# Substitutions in a minibinder against an RNA 2',3'-cyclic phosphodiesterase

The target, RNA 2',3'-cyclic phosphodiesterase from Pseudoduganella: MIANQPTGPATRKLFYALWPDAAAREALASLQDGVAGRLTPSAKLHLTLAFLGQVPADAVPALLDIRDALVVPPLALVVDCYGYFTRPRIAWAGMSDVPPALVALHEDLVRRVAAAGFSAATHDAFRPHVTLAREAREAPSAAPLVPVTWHVDRAVLVESLPDGRYVPVDRHGDHLSREEFAG

The starting minibinder, 66 residues long: LPFYLLMSRKEFDKFIKKLTKAVEEYKKKLKKESGSDDDYSEEIEYLWIKLDNIEERYEKKKAEQQ

Computed backbone of the complex, before any changes:
Amino acid sequence: MIANQPTGPATRKLFYALWPDAAAREALASLQDGVAGRLTPSAKLHLTLAFLGQVPADAVPALLDIRDALVVPPLALVVDCYGYFTRPRIAWAGMSDVPPALVALHEDLVRRVAAAGFSAATHDAFRPHVTLAREAREAPSAAPLVPVTWHVDRAVLVESLPDGRYVPVDRHGDHLSREEFAG
Amino acid sequence: LPFYLLMSRKEFDKFIKKLTKAVEEYKKKLKKESGSDDDYSEEIEYLWIKLDNIEERYEKKKAEQQ
């Protein structure tokens, strides 16, 4: 008789993010037109709020409690500029006017993560951005960017899987179904 | 104040070079252990952005002293 089942992984690789719905994802993907490099798949487009890295699997309920305690105000992110991180060769899209509410959300999240005993994002300047391409040999071209407004209403806890997928974690600590996180 | 803001230019340049090398070595380690390049991309991106933030903050501090 089998009395126990195998335990899950000892750790999980997690981060908090703003995750686009289908309409926002399509709009953000339009910013990738003409961008060189290894393009981020549209399903992985996001804005990272806080990176956690490898955390104990039994810590996930606490991390979900933190997600649920965040007050995410209605935000309109006007994504209107390209940027480039030279060292990692990352082309990104960003906001020339970062909403103060987004900065406050990030800071609240970092405080809660630190208070719960997890490795906090540092008190470094928050650089909100959407990664469009990696392995980009040069900054995105000077072609005019057509601004995109991304309406945000939720933060998600996301798992980075060994096969390269990013999958939001549901309230039970499991991965959301394809239908649930696609839209 | 973060300790690196107290460094001389020479000390800081050496510090940044050391950090850059450490991130490069860590990336090599993760690549050997990973089943996919994308598995570690978010982690490496985080480290590079953090290093860029350190450099930007140092430059702002030194510009304020001019």

The site on the target combined positive charges (Lys13, Arg38, Lys44, Arg87, Arg127, Arg134), a polar cluster (His46, Thr48, His129, Thr131) and nonpolar side chains (Phe15, Phe51, Phe85, Pro88, Ile90). The binder met it mainly with the acid-rich second of its two helices.

All structures and binding changes here were computed, not measured. Each mutant was built from and compared with the best design so far, the incumbent.

## I16Q and E43Y

Binder Ile16, in helix 1, grazed target Arg87, while Glu43, in helix 2, rested against target Phe51. With both substituted, predicted binding got worse. The new residues kept those contacts, but binder Glu42 lost touch with target Phe15. The bulky tyrosine may have disturbed its neighbor, though neither substitution was tested alone.

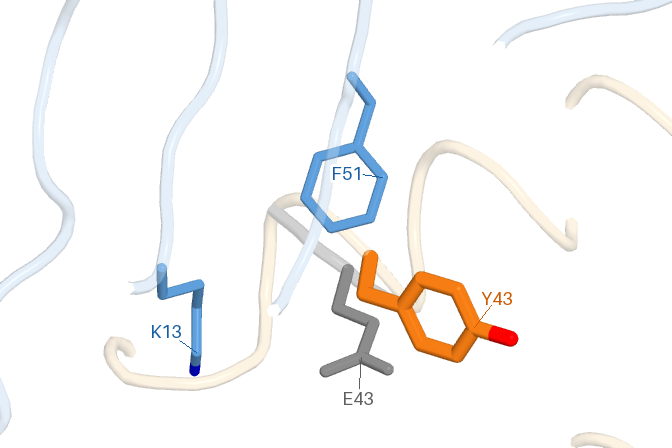
E43Y, with the old side chain in gray, the new one in orange, and target Lys13 and Phe51 in blue. The close-ups each come from a single predicted structure, whose polar contacts are dashed; a bond that most other predictions lack is treated as absent in the text.

## Y46H

Binder Tyr46, in helix 2, also lay against target Phe51. The computed consequence of Y46H was preserved binding, and the incumbent stayed. Histidine kept the contact, suggesting that a smaller ring could do the same job.

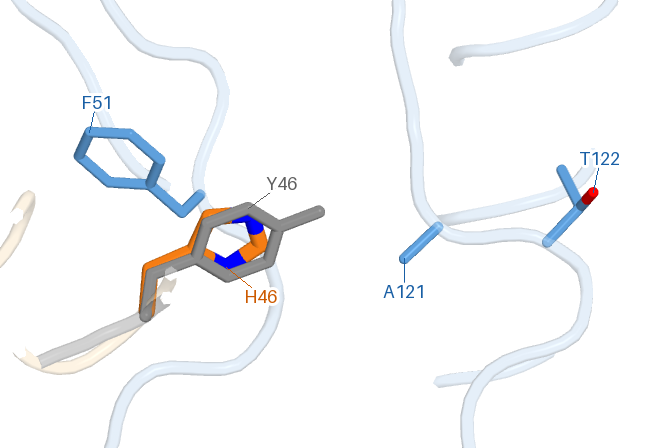
Y46H beside target Phe51, Ala121 and Thr122.

## K50R

Binder Lys50, a helical turn further on, only brushed target Asp124. With K50R, the binder was expected to bind about equally well. Arginine formed a salt bridge with that aspartate, but the added charge pair brought no evident benefit and was not adopted.

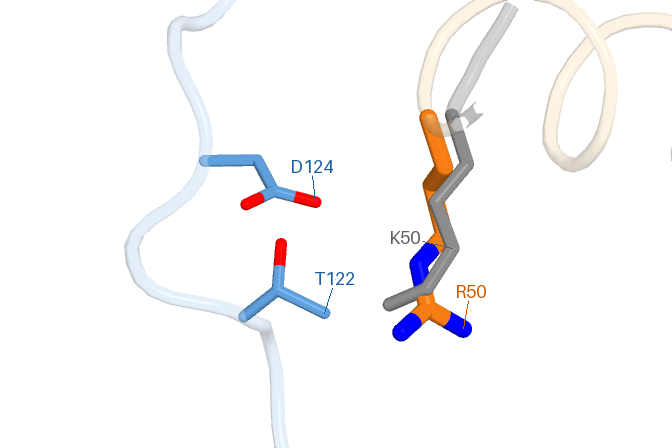
K50R near target Thr122 and Asp124.

## Y40W

Binder Tyr40, early in helix 2, made glancing contact with target Lys13. The Y40W mutant was modelled as neither stronger nor weaker, and was set aside. Tryptophan merely skimmed target Arg38 and Arg134, probably burying too little of its larger ring to matter.

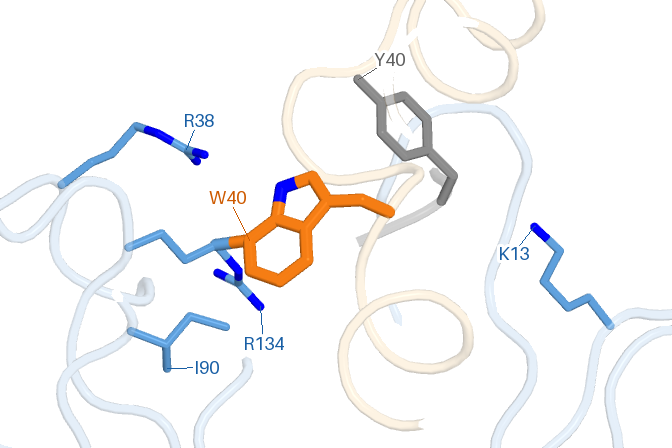
Y40W with target Lys13, Arg38, Ile90 and Arg134.

## T20E and S41D

Binder Thr20, in helix 1, scarcely reached target Arg87, and Ser41, in helix 2, sat against target Arg134. Together, T20E and S41D made predicted binding stronger, and both were carried forward.

Glu20 lay along target Arg87 and formed a salt bridge with it, while Asp41 paired with target Arg38 and Arg134. Placing acids beside positively charged arginines plausibly explained the gain, but their separate shares remained unknown.

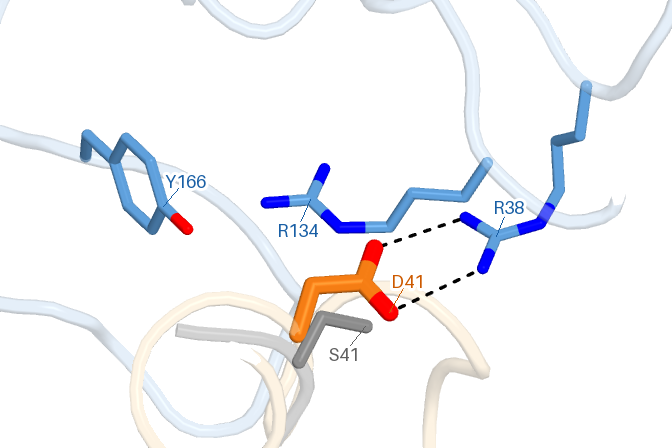
S41D among target Arg38, Arg134 and Tyr166.

## L30K

Binder Leu30, in helix 1, had no lasting contact with the target. When it came to L30K, predicted binding stayed where it was, and so did the incumbent. Lysine found no partner either, as would suit a position away from the interface.

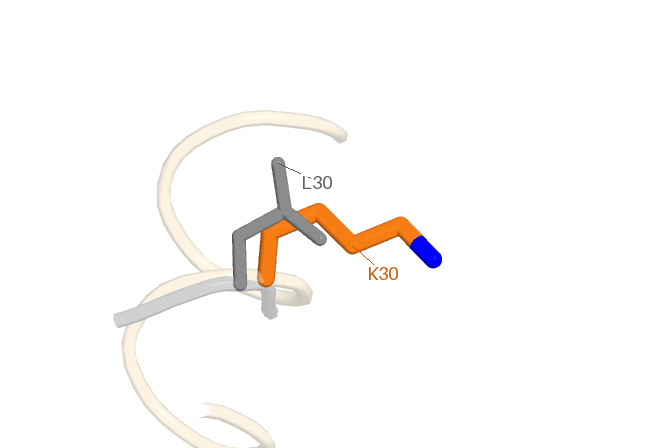
L30K, with no target residue near enough to draw.

## D52Y

Binder Asp52, in helix 2, formed a salt bridge with target Arg87. The computed consequence of D52Y was strengthened binding, and this mutant became the incumbent.

Tyrosine nestled against target Phe85, Arg87 and Pro88 and hydrogen-bonded to the target backbone at Thr86 and Arg87. Its own backbone bonded to target Arg127. Ring packing and hydrogen bonds apparently outweighed the loss of both the salt bridge and binder Leu51's contact with target Arg87.

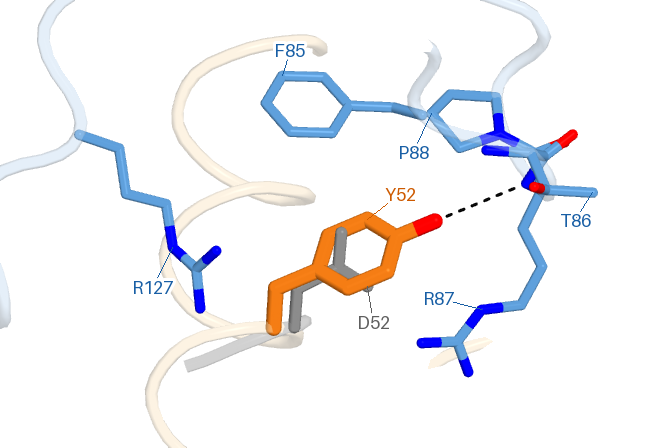
D52Y with target Phe85, Thr86, Arg87, Pro88 and Arg127.

## K50R on the Tyr52 background

In this incumbent, binder Lys50 formed a salt bridge with target Asp124. With K50R, the binder was predicted to hold the target about as well, so lysine stayed. Arginine leaned on target Ala121 instead, suggesting that the bridge was worth little.

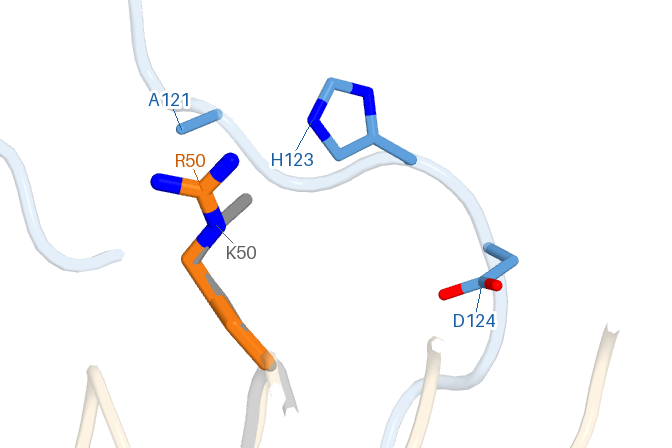
K50R near target Ala121, His123 and Asp124.

## W48L

Binder Trp48, in helix 2, pressed against Arg87 and Pro88 in a target loop. The W48L mutant was predicted to be much the weaker binder.

Leucine reached only the proline, and the binder shifted on the target. Among the rearrangements, binder Asp41 traded target Arg38 for Lys13, while binder Asp39 lost its backbone hydrogen bond to target Lys13 and approached the like charge of target Glu135. The broad indole ring, well suited to lying against arginine and proline, probably helped hold the helix in place.

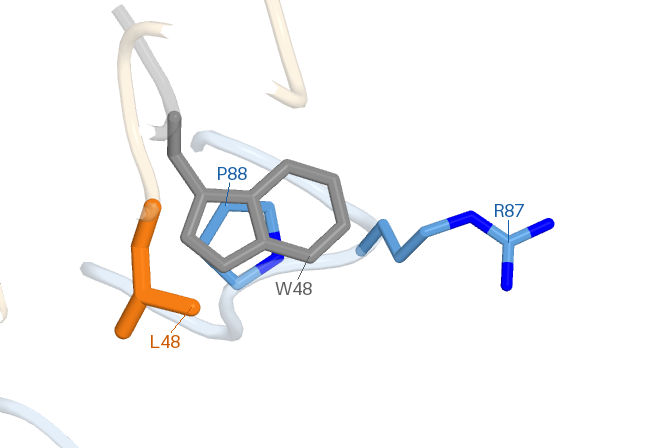
W48L beside target Arg87 and Pro88.

## D39R and Y40L

Near the start of helix 2, binder Asp39 held target Lys13 through a salt bridge and a backbone hydrogen bond, and touched target Pro162. Binder Tyr40 grazed the same lysine. D39R with Y40L made modelled binding weaker.

Neither new residue kept a stable target contact, and binder Glu43 paired with the lysine instead. Reversing a charge beside a basic patch was a likely cause, although a cost from Y40L could not be excluded.

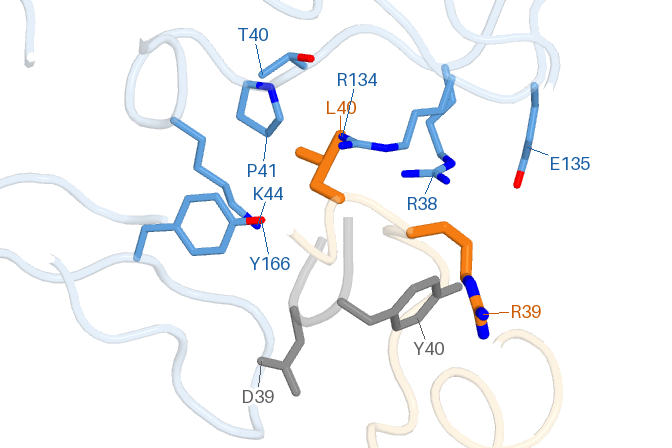
D39R and Y40L, with the old binder overlaid on the new pose, near target Arg38, Thr40, Pro41, Lys44, Arg134, Glu135 and Tyr166.

## Y46H on the Tyr52 background

Binder Tyr46 still rested on target Phe51. With Y46H, predicted binding stayed about level, and tyrosine was retained. Histidine again preserved the contact, so the tyrosine hydroxyl seemed dispensable.

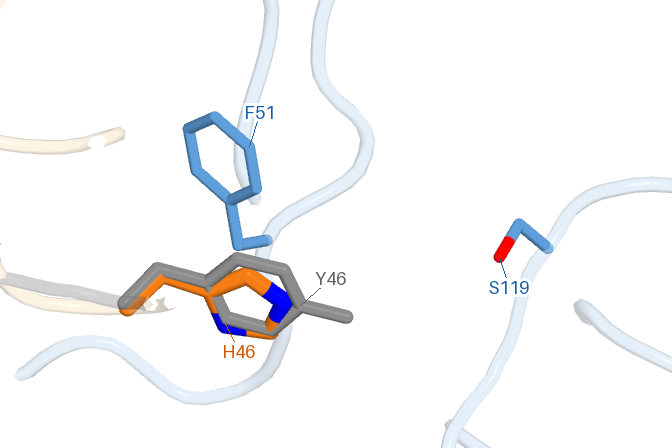
Y46H with target Phe51 and Ser119.

## E45R and N53S

In helix 2, binder Glu45 touched target Ile90, hydrogen-bonded to His129 and Thr131, and formed a salt bridge with Arg134. Binder Asn53 bonded to target Arg127 and the backbone of Ala125. The computed consequence of E45R with N53S was greatly weakened binding.

Arg45 found hydrogen bonds to target Thr48 and His129 but put a positive charge beside Arg134. Ser53 kept only the bond to target Ala125. Charge repulsion and the lost hold on target Arg127 could both have contributed.

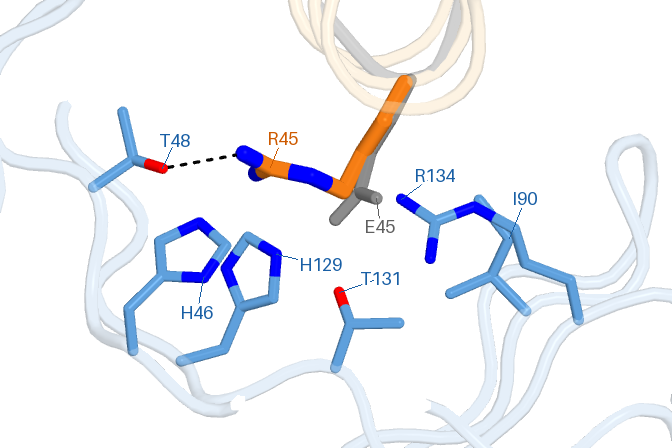
E45R among target His46, Thr48, Ile90, His129, Thr131 and Arg134.

## S36E and W48Y

Binder Ser36, in the loop between the helices, touched target Asp163, and Trp48 lay on target Arg87 and Pro88. With S36E and W48Y, the binder was expected to bind worse.

Tyr48 retained both partners, while Glu36 only skimmed target Asp163 and Gly164. The smaller ring may have covered the target loop less fully, or the new acid may have been unwelcome near an aspartate.

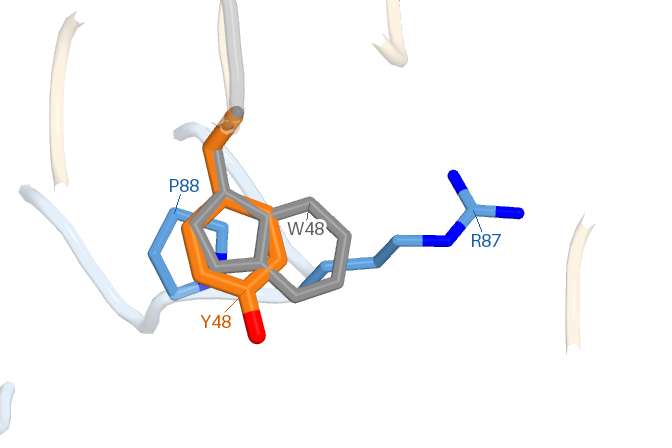
W48Y beside target Arg87 and Pro88.

## N53L

Binder Asn53 sat against target Ala125, hydrogen-bonding to its backbone and to target Arg127. The N53L mutant was the weaker binder in the prediction.

Leucine still touched the alanine, but its side chain could make neither hydrogen bond, and binder Tyr52 also lost its backbone bond to target Arg127. A new salt bridge from binder Arg57 to target Asp124 apparently failed to make up for that polar network.

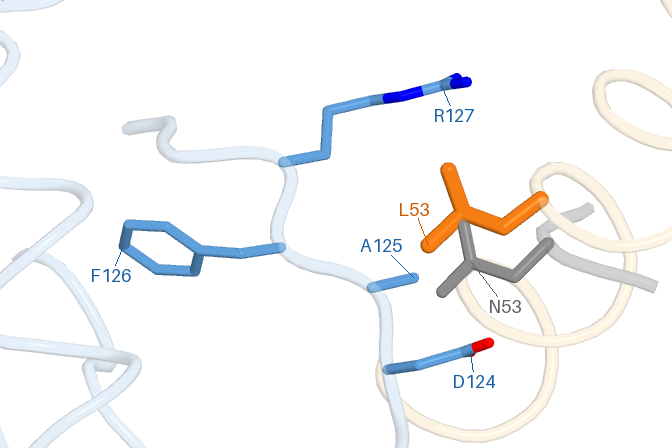
N53L with target Asp124, Ala125, Phe126 and Arg127.

## W48L and K50R

Binder Trp48 covered target Arg87 and Pro88, and Lys50 paired with target Asp124. W48L with K50R made predicted binding far weaker.

Arg50 kept the salt bridge, but Leu48 contacted target Pro88 and Ile90 without reaching Arg87, and the binder shifted again. Since W48L alone had caused a large drop and K50R alone had been neutral, losing tryptophan was the likely cause.

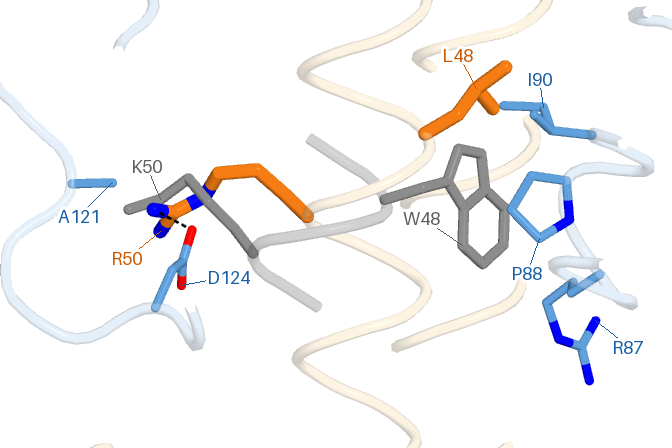
W48L and K50R with target Arg87, Pro88, Ile90, Ala121 and Asp124.

## Y52E

Binder Tyr52 fitted against target Phe85, Arg87 and Pro88 and bonded to the nearby target backbone. When it came to Y52E, modelled binding got much worse.

Glutamate formed a salt bridge with target Arg87 and kept the backbone bond to target Arg127, but lost the tyrosine's other interactions. Complementary charge seemed a poor replacement for them.

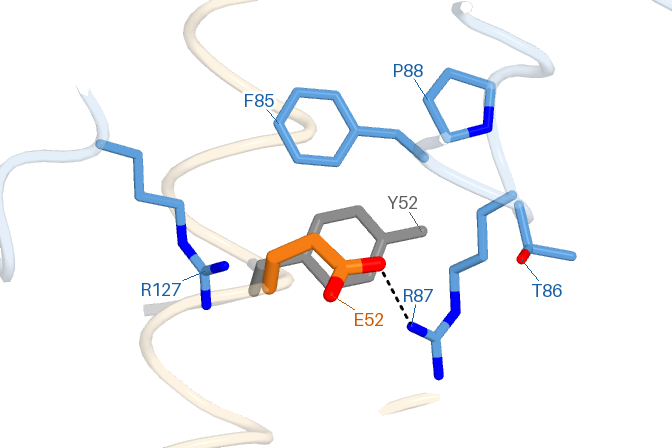
Y52E with target Phe85, Thr86, Arg87, Pro88 and Arg127.

## Y46H and Y52D

Binder Tyr46 touched target Phe51, and Tyr52 engaged the target from Phe85 to Pro88. The computed consequence of Y46H with Y52D was weakened binding.

His46 kept its contact, while Asp52 returned to a salt bridge with target Arg87. Y46H alone had been neutral, which pointed to the loss of Tyr52. The contacts did not explain why this drop was smaller than with glutamate.

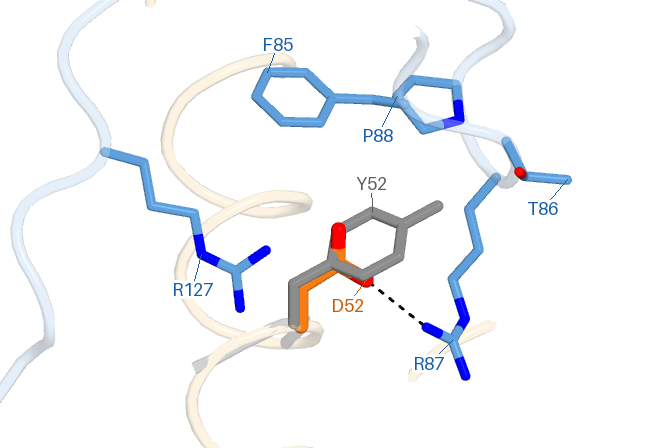
Y52D with target Phe85, Thr86, Arg87, Pro88 and Arg127.

## The design with T20E, S41D and D52Y

The best design overall carried these three substitutions. It was predicted to bind far better than the starting design, with a confidently modelled interface.

Its sequence: LPFYLLMSRKEFDKFIKKLEKAVEEYKKKLKKESGSDDDYDEEIEYLWIKLYNIEERYEKKKAEQQ

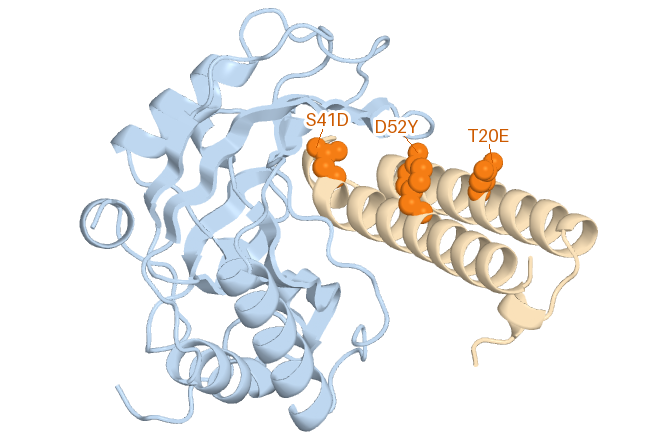
The whole complex, with the target pale blue, the binder pale orange, and the side chains changed by T20E, S41D and D52Y as orange spheres.

## What this target wants from a binder

The predictions favored aromatic side chains against the target's Phe85 to Pro88 stretch: tryptophan at binder position 48, and at 52 a tyrosine offering both a ring and hydrogen bonds. They also favored acids facing the target's basic residues, with binder Glu20 and Asp41 supported as a pair, and Asp39 and Glu45 only through double mutants. Position 53 did best with asparagine, which linked target Ala125 and Arg127. Binder Asp38, Glu42, Ile49, Glu55 and Glu56 also lined the interface but were never varied.

Binder positions 30, 40, 46 and 50 tolerated the single substitutions tried, without predicted gain. The computed results argued against leucine at 48 or 53, an acid at 52 and, less directly, positive charge at 39 or 45. Even on this arginine-rich surface, a well-placed aromatic ring could be worth more in the predictions than another salt bridge.